Mutating a nanobody against a Chloroflexota tetratricopeptide repeat protein

The target, a tetratricopeptide repeat protein from Chloroflexota (possibly a single domain of it): MLNLKDISVKEAIEHIKNKRIENKKKFDETYKKAEKLIESGKFEEAQKLTQEDVLGFYPVYADAEEKEKAGNLEEAAELYWRNIYTNGTDAPANSKRLLIVLRKLGRLSDELKVAEIYSNFVSKNDYPVIEKRIEDIKGRMSR

The starting nanobody, numbered sequentially along its chain: QVQLVESGGGLVQPGRSLRLSCAASGYFSGPTFYAWYRQAPGKQRELVASILSNGRTVYADSVKGRFTISRDNGKNTVYLQMNSLKPEDTAVYYCNVNMLPYWGQGTQVTVSS

Modelled complex:
């Protein structure tokens, strides 16, 4: 079961930022190796290398999506959050789906925490959307 | 999460040309590089061409000198110019971005006399 009680918004933002920096360094190095393999005609080796080092959060996202479709919402929430926090993905889909799942579970305070964390990473064009959601969550919590 | 839409295929006579396009949409991270694959009936999907993040290109031996991969600057679009087409080029052509496990419907190329 996903538990966010002991994680502050500020601490989560800094942790995720650090993970994304680590990932960028790792991804840049891995892609340089993969490109050399491709130039040598070793495309399958390049694909295996990138799948092992770079693409690890895509299978986790696919598994989360499968759990969500099957109605296993608590498991889906854990997997989406793992991708965001532990794996450091910068793909917005994990945050967007996690917010939906937490809403379905009625976990409004957790939804608010995730929304506030995500708002610090969202593109300029998407910021008004997440800001409106934060206001909506706060309104629901006041009722 | 990532959508790929291939287009530009068709039925052509040997020796003719086709230009394939692929529009990538959605989100993906890392340096951007593209590849074209093809799959003939009863065969495995095989690499045709790749354009790397630094602009360098790689081609399968069977298409060198005939096919040219290119990309649109600042866009998530990749092209494959196919000249001097042969019956053995008959296949469904697929694009791929960053080696992600996402595939489009592909575009059929048929070269027949």
């Amino acid at each position: 079961m996903l538990n966010l009680k002991d994680i502050s918004v500020k601490e989560a933002i800094e942790h995720i930022k650090n993970k994304r920096i680590e990932n960028k360094k790792k991804f840049d190095e891995t892609y340089k190796k993969a490109e050399k393999l491709i130039e040598s005609g070793k495309f399958e080796e390049a694909q295996k290398l990138t799948q092992e080092d770079v693409l690890g959060f895509y299978p986790v996202y696919a598994d989360a999506e499968e759990k969500e479709k099957a109605g296993n919402l608590e498991e889906a929430a854990e997997l989406y959050w793992r991708n965001i926090y532990t794996n450091g993905t910068d793909a917005p889909a994990n945050s967007k789906r996690l917010l939906i799942v937490l809403r379905k579970l009625g976990r409004l305070s957790d939804e608010l925490k995730v929304a506030e964390i995500y708002s610090n990473f969202v593109s300029k064009n998407d910021y008004p959307v997440i800001e409106k959601r934060i206001e909506d969550i706060k309104g629901r919590m006041s009722r | 999460q990532v959508q790929l839409v291939e287009s530009g295929g068709g039925l052509v006579q040997p020796g003719r040309s086709l230009r394939l396009s692929c529009a990538a949409s959605g989100y993906f991270s890392g340096p951007t590089f593209y590849a074209w694959y093809r799959q003939a009936p009863g065969k495995q999907r095989e690499l045709v061409a790749s354009i790397l993040s630094n602009g360098r290109t790689v081609y399968a031996d069977s298409v060198k000198g005939r096919f040219t991969i290119s990309r649109d600057n600042g866009k998530n679009t990749v092209y494959l110019q196919m000249n001097s087409l042969k019956p053995e080029d008959t296949a469904v052509y697929y694009c791929n971005v960053n080696m992600l496990p996402y595939w489009g419907q592909g575009t059929q190329v048929t070269v027949s006399s």

All structures and effects on binding were computed, and none was measured by experiment.

Round 1. There was reason to expect that V58L+P101A made binding weaker than that of the starting design, which stayed the template for further mutation. The binder's V58, in CDR2, had rested against target I38 and E39, while its P101, in CDR3, only grazed target L55. The variant could not be placed reliably on the target. Leucine may have crowded the site, or alanine may have loosened a loop that proline held in shape.

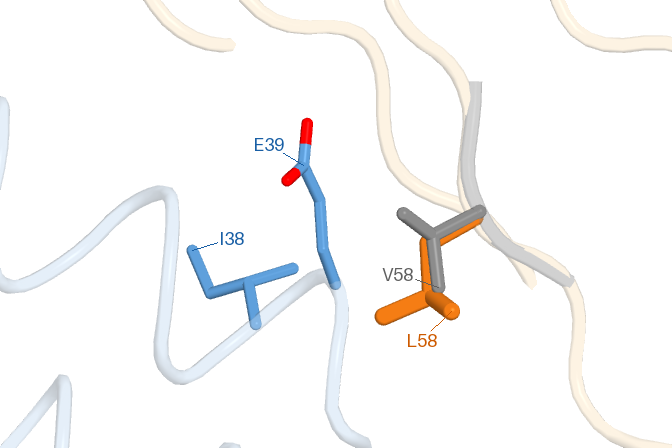
V58L laid onto the template's pose near target I38 and E39, with the old side chain gray, the new one orange and target residues blue. These views use one predicted model apiece and draw its polar contacts as dashes; the text goes by what most predictions agree on, which may be fewer bonds.

Round 2. Applied to this binder, R56K+M99N was predicted to be detrimental to binding, and it was dropped. The binder's R56, in CDR2, had formed a salt bridge with target E39, and its M99, in CDR3, had lain against target I38, A46 and T50. No dependable pose emerged. Lysine kept the charge with less reach, while asparagine offered a short polar group to a largely nonpolar patch, so either could have been responsible.

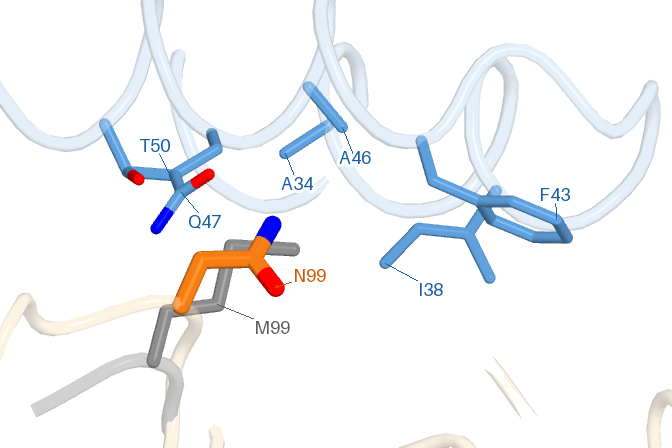
M99N with target A34, I38, F43, A46, Q47 and T50.

Round 3. S29G+L100Y appeared unfavorable for binding in the model, leaving the template unchanged. In the binder, CDR1 residue S29 had only brushed target D90, whereas CDR3 residue L100 had leaned on target Y58. The variant's position was uncertain. Glycine may have made CDR1 too flexible, or tyrosine may have been too bulky for the space leucine filled.

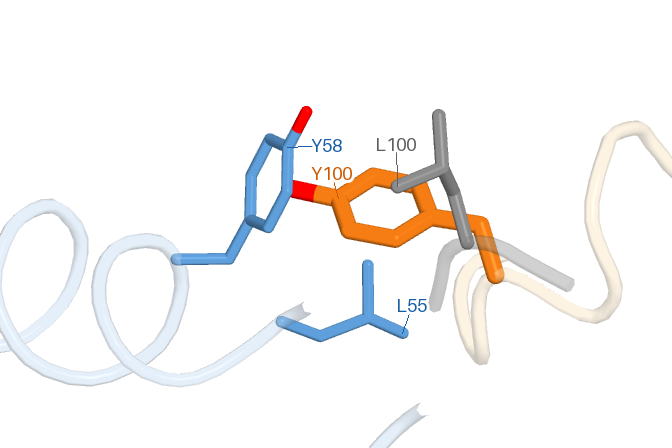
L100Y laid onto the template's pose beside target L55 and Y58.

Round 4. With Y27N+V58W, the binder's predicted affinity fell below the template's, and the pair was discarded. Binder Y27, in CDR1, had hydrogen-bonded to target D90 and covered the stretch from D90 to P92. Asparagine removed that ring, while tryptophan put a much larger side chain where binder V58 had met target I38 and E39. Without a trustworthy pose, neither explanation could be checked.

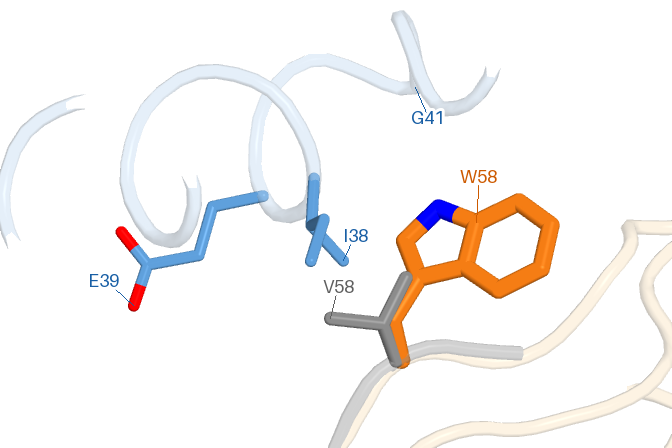
V58W laid onto the template's pose near target I38, E39 and G41.

Round 5. What T32K+Y102F produced was much tighter predicted binding, and this variant became the template. Binder T32, in CDR1, had lacked any steady contact, but the longer lysine reached target Y31. In CDR3, Y102 had touched target Y58, and phenylalanine kept that contact and added L55, plausibly because a ring without a hydroxyl suited the nonpolar surface.

The pose also shifted. Binder F33 reached target A34, and binder N98 gained contact with target Y31 and a backbone hydrogen bond to T50. Meanwhile, binder Y27 drew away from target D90 and P92, and binder V58 from E39. The gain could not be assigned to either mutation alone.

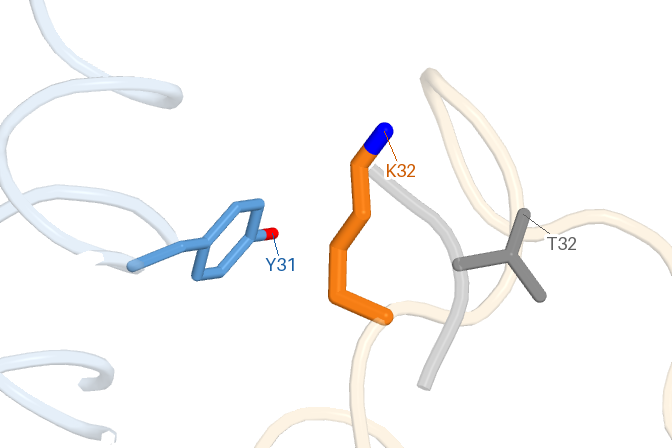
T32K beside target Y31.

Round 6. According to the prediction, the L52H+R56H variant bound far worse than the template, which was retained. In the binder's CDR2, L52 had nestled against target E35, I38 and E39, next to the salt bridge from R56 to E39. No reliable complex was obtained. Histidine, being polar and mostly uncharged at neutral pH, probably replaced neither leucine's greasy surface nor arginine's charge.

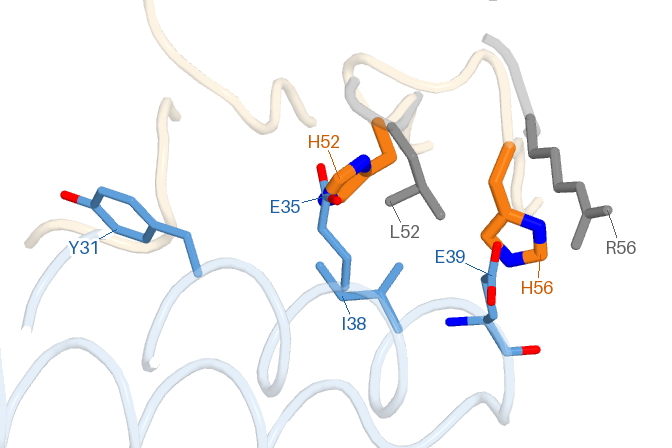
L52H+R56H laid onto the template's pose near target Y31, E35, I38 and E39.

Round 7. There was reason to expect that L52G+F102H weakened binding greatly, so it was set aside. Glycine removed the binder side chain that had covered target E35, I38 and E39, and histidine put a polar ring where binder F102 had met target L55 and Y58. The model found no convincing placement, perhaps because nonpolar contact was stripped from separate parts of the interface at once.

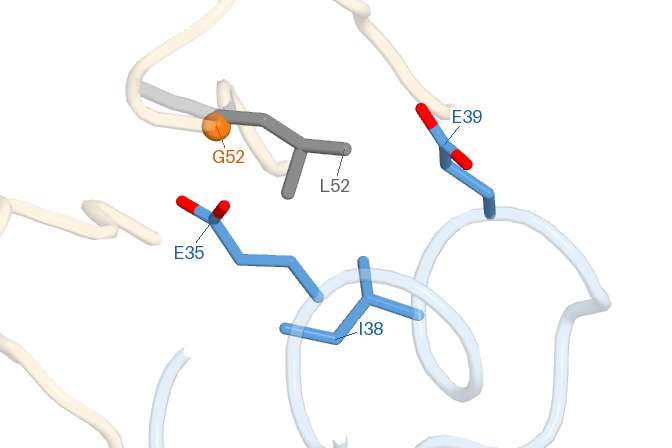
L52G laid onto the template's pose beside target E35, I38 and E39.

Round 8. Applied to the template, Y27W+L52Y was predicted to be strongly detrimental and was not kept. Binder Y27 by now only skimmed target Y58, so it had little contact to lose, whereas binder L52 still sat against target E35, I38 and E39. The pose was again unresolved. Tyrosine may have fitted that helix surface less well than leucine, although a clash from tryptophan could not be excluded.

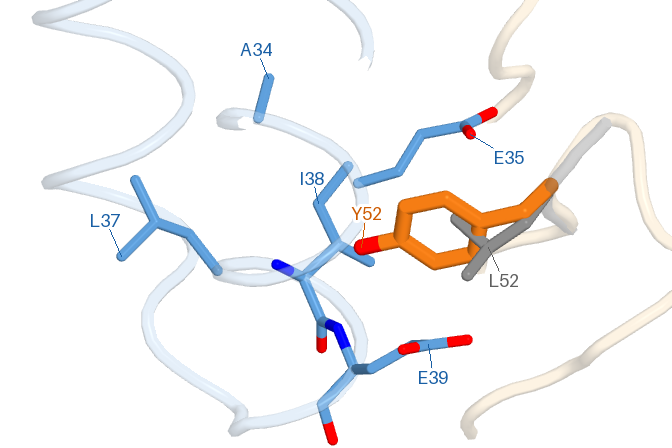
L52Y laid onto the template's pose near target A34, E35, L37, I38 and E39.

Round 9. F28N+L52D appeared highly damaging to predicted binding, and the template stood. Binder F28, in CDR1, had touched target F27 and Y58, with a backbone hydrogen bond to the latter. The variant had no well-defined pose. Asparagine gave up the aromatic ring, and aspartate at binder position 52 would have faced the like charges of target E35 and E39. Replacing L52 with H, G, Y or D had now always accompanied a large loss, suggesting a preference for leucine, though each had come with another mutation.

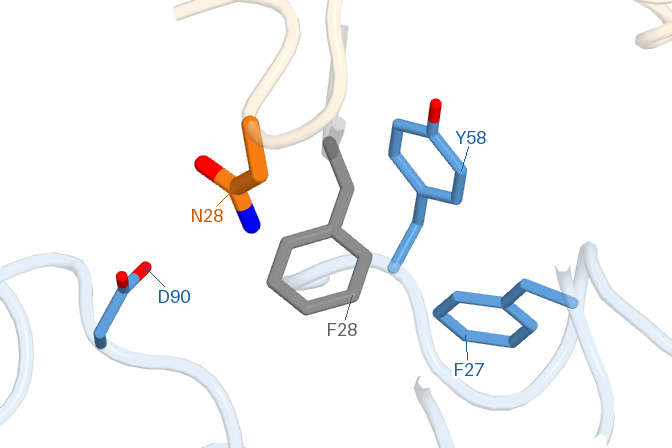
F28N laid onto the template's pose near target F27, Y58 and D90.

Round 10. With S29Y+F33I, the binder likely ranked above the template in predicted affinity, and both mutations were carried forward. Binder S29 had scarcely reached target K24, but tyrosine spread across N23, K24, F27 and D90, bridging a helix and a loop. Also in CDR1, isoleucine at 33 kept phenylalanine's contacts with target Y31, E35 and I38, giving up A34.

Elsewhere, binder Y37 took over from V58 against target F43, binder R56 added close contact with E39, and the backbone hydrogen bond of binder N98 moved from target T50 to Y31. The tyrosine's broad footprint was a plausible source of the gain, but it was not tested alone.

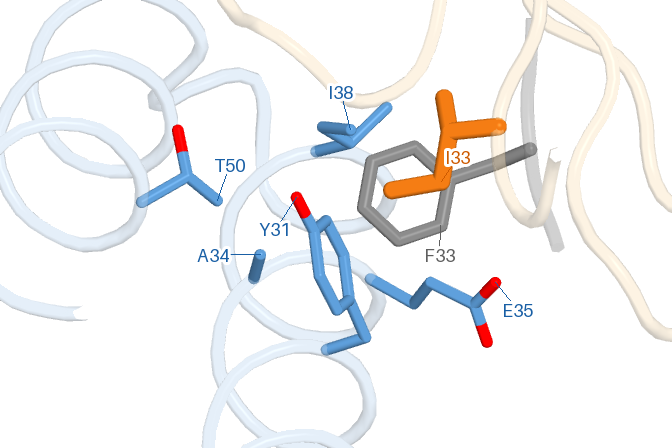
F33I with target Y31, A34, E35, I38 and T50.

Round 11. What G26L+I33T produced was much weaker computed binding, and it was rejected. Binder G26, in CDR1, had lightly touched target Y58, and leucine made no lasting contact. Threonine at binder position 33 hydrogen-bonded to target E35 but lost isoleucine's packing against Y31, E35 and I38. Binder K32 gained contact with target D28, and binder M99 with Y31, yet binder V2 and F28 both left target Y58, and F28's backbone hydrogen bond broke. Losing glycine may have distorted CDR1, and the new polar bond apparently did not repay the lost packing.

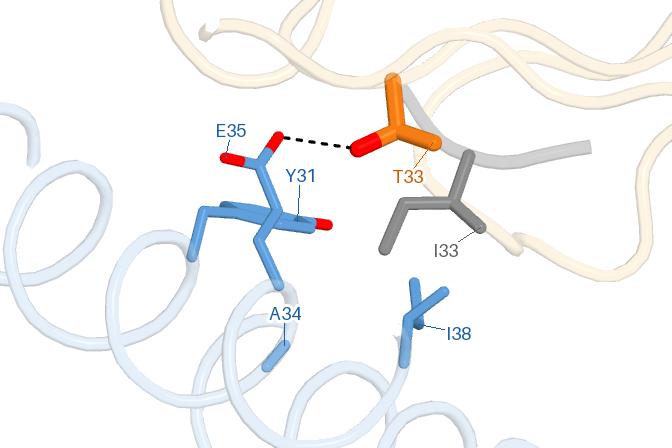
I33T with target Y31, A34, E35 and I38.

Round 12. According to the prediction, the K32R+I33K variant bound much less well than the template, so it went no further. In the template, binder K32 lay on target Y31 and formed a salt bridge with D28, while binder I33 touched target Y31, E35 and I38. The variant's pose was unreliable. Arginine preserved the charge at 32, making lysine at 33 the likelier problem: despite nearby target E35, that site seemed to favor a nonpolar side chain.

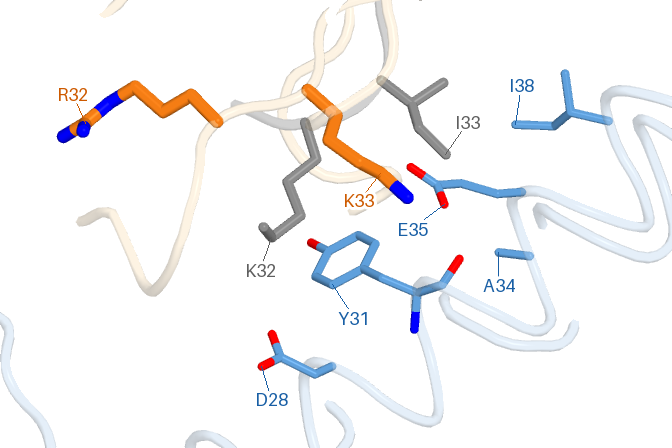
K32R+I33K with target D28, Y31, A34, E35 and I38.

Round 13. There was reason to expect that Y27F+F28S made binding far stronger, and it became the new template. At binder position 27, phenylalanine only grazed target Y58, as tyrosine had. Binder F28 had been lying against target F57, Y58, T89 and A91. Serine kept the F57 contact and the backbone hydrogen bond to Y58, and added a hydrogen bond to T89.

Binder Y29 gained contact with target F57 and a hydrogen bond to the G88 backbone, and binder Q1 reached target Y61, though binder Y37 lost a hydrogen bond to target Q47. The smaller serine may have let CDR1 settle against the target loop. In hindsight, losing the ring at 28 need not have caused the decline in round 9.

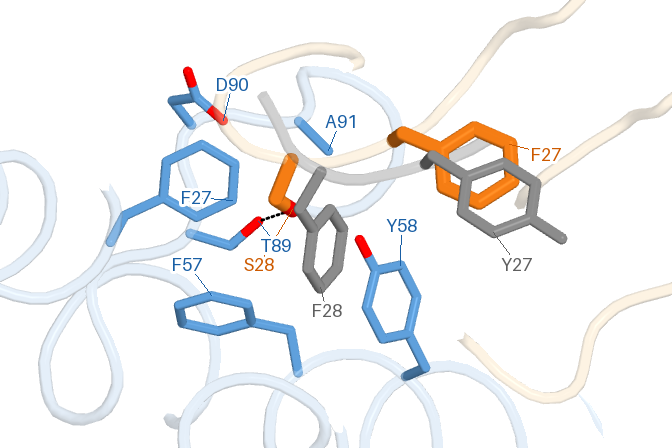
Y27F+F28S with target F27, F57, Y58, T89, D90 and A91.

Round 14. Applied to this template, I33H+V58W was predicted to harm binding severely and was abandoned. Histidine at binder position 33 retained target I38 but lost Y31 and E35. Binder V58 had been only marginally in touch with target I38, and tryptophan reached F43, but binder Y37 lost its own contact there. The large ring thus seemed merely to displace a neighbor, while a polar residue again served poorly at 33.

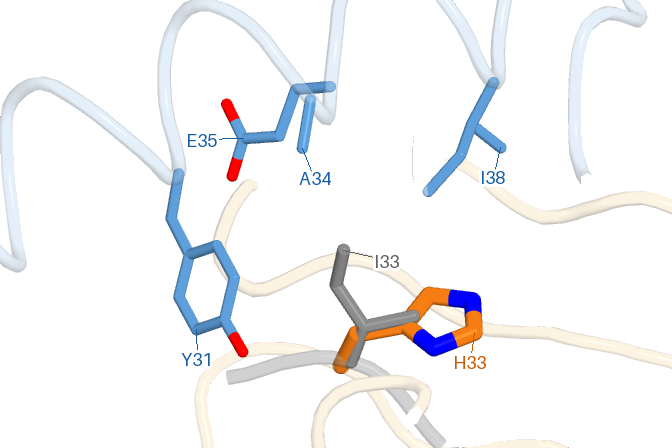
I33H with target Y31, A34, E35 and I38.

Round 15. Y29R+L100V appeared very detrimental to modelled binding, and the template was kept. Arginine at binder position 29 held on to target K24 and F27 and formed a salt bridge with D90 and a hydrogen bond to the R20 backbone. However, it lost tyrosine's contacts with target N23 and F57 and the hydrogen bonds to G88 and D90. Valine at binder position 100 still touched target Y58 but no longer Q51.

Binder S28 lost its hydrogen bond to target T89, and binder Q1 left target Y61. Small gains, namely binder S28 meeting target A91, binder V58 meeting target I38 and relief of the like-charge approach between binder K32 and target K24, apparently did not compensate.

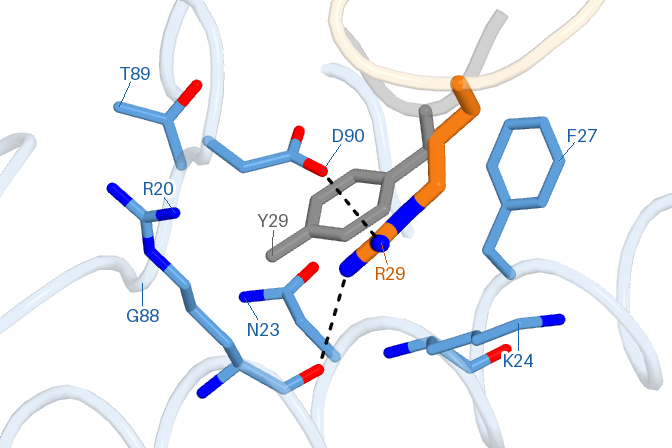
Y29R with target R20, N23, K24, F27, G88, T89 and D90.

The best design was the round 13 variant, carrying Y27F+F28S+S29Y+T32K+F33I+Y102F. It had a confidently modelled interface and was predicted to bind far better than the starting nanobody.

Its sequence: QVQLVESGGGLVQPGRSLRLSCAASGFSYGPKIYAWYRQAPGKQRELVASILSNGRTVYADSVKGRFTISRDNGKNTVYLQMNSLKPEDTAVYYCNVNMLPFWGQGTQVTVSS

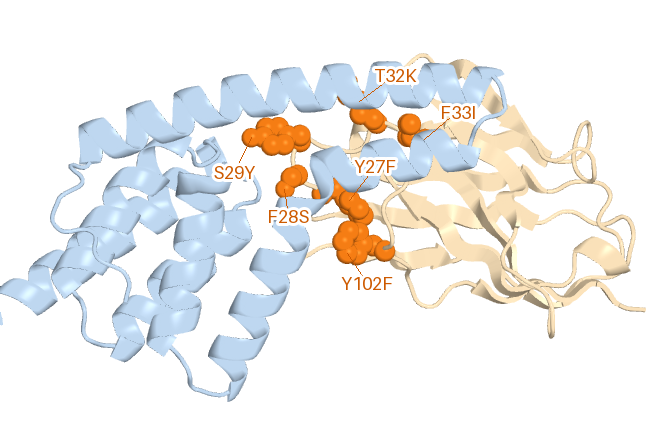
The whole final complex, with the target pale blue, the binder pale orange and side chains that differ from the start as orange spheres.

Because mutations always came in pairs, the preferences at single positions remained inferences. In the binder's CDR1, the predictions favored a small hydrogen-bonding serine at 28 beside target T89, and tyrosine at 29 spanning target F27, F57 and the loop from G88 to D90. They also favored lysine at 32 near target D28 and Y31, and nonpolar isoleucine at 33 against target Y31 and I38.

In CDR2, the favored design kept L52 against target I38, S53 hydrogen-bonded to target E35, and R56 paired with target E39. Its CDR3 was largely nonpolar, with M99 in the patch around target I38, F43, A46 and T50, and with L100, P101 and F102 along target Q51, L55 and Y58. Framework residues Y37 and L47 covered target F43.

The predictions disfavored variants that replaced the binder's G26, L52, R56, M99 or L100, put polar or charged side chains at 33, or enlarged V58. New hydrogen bonds and salt bridges did not rescue designs that had given up close packing to make them.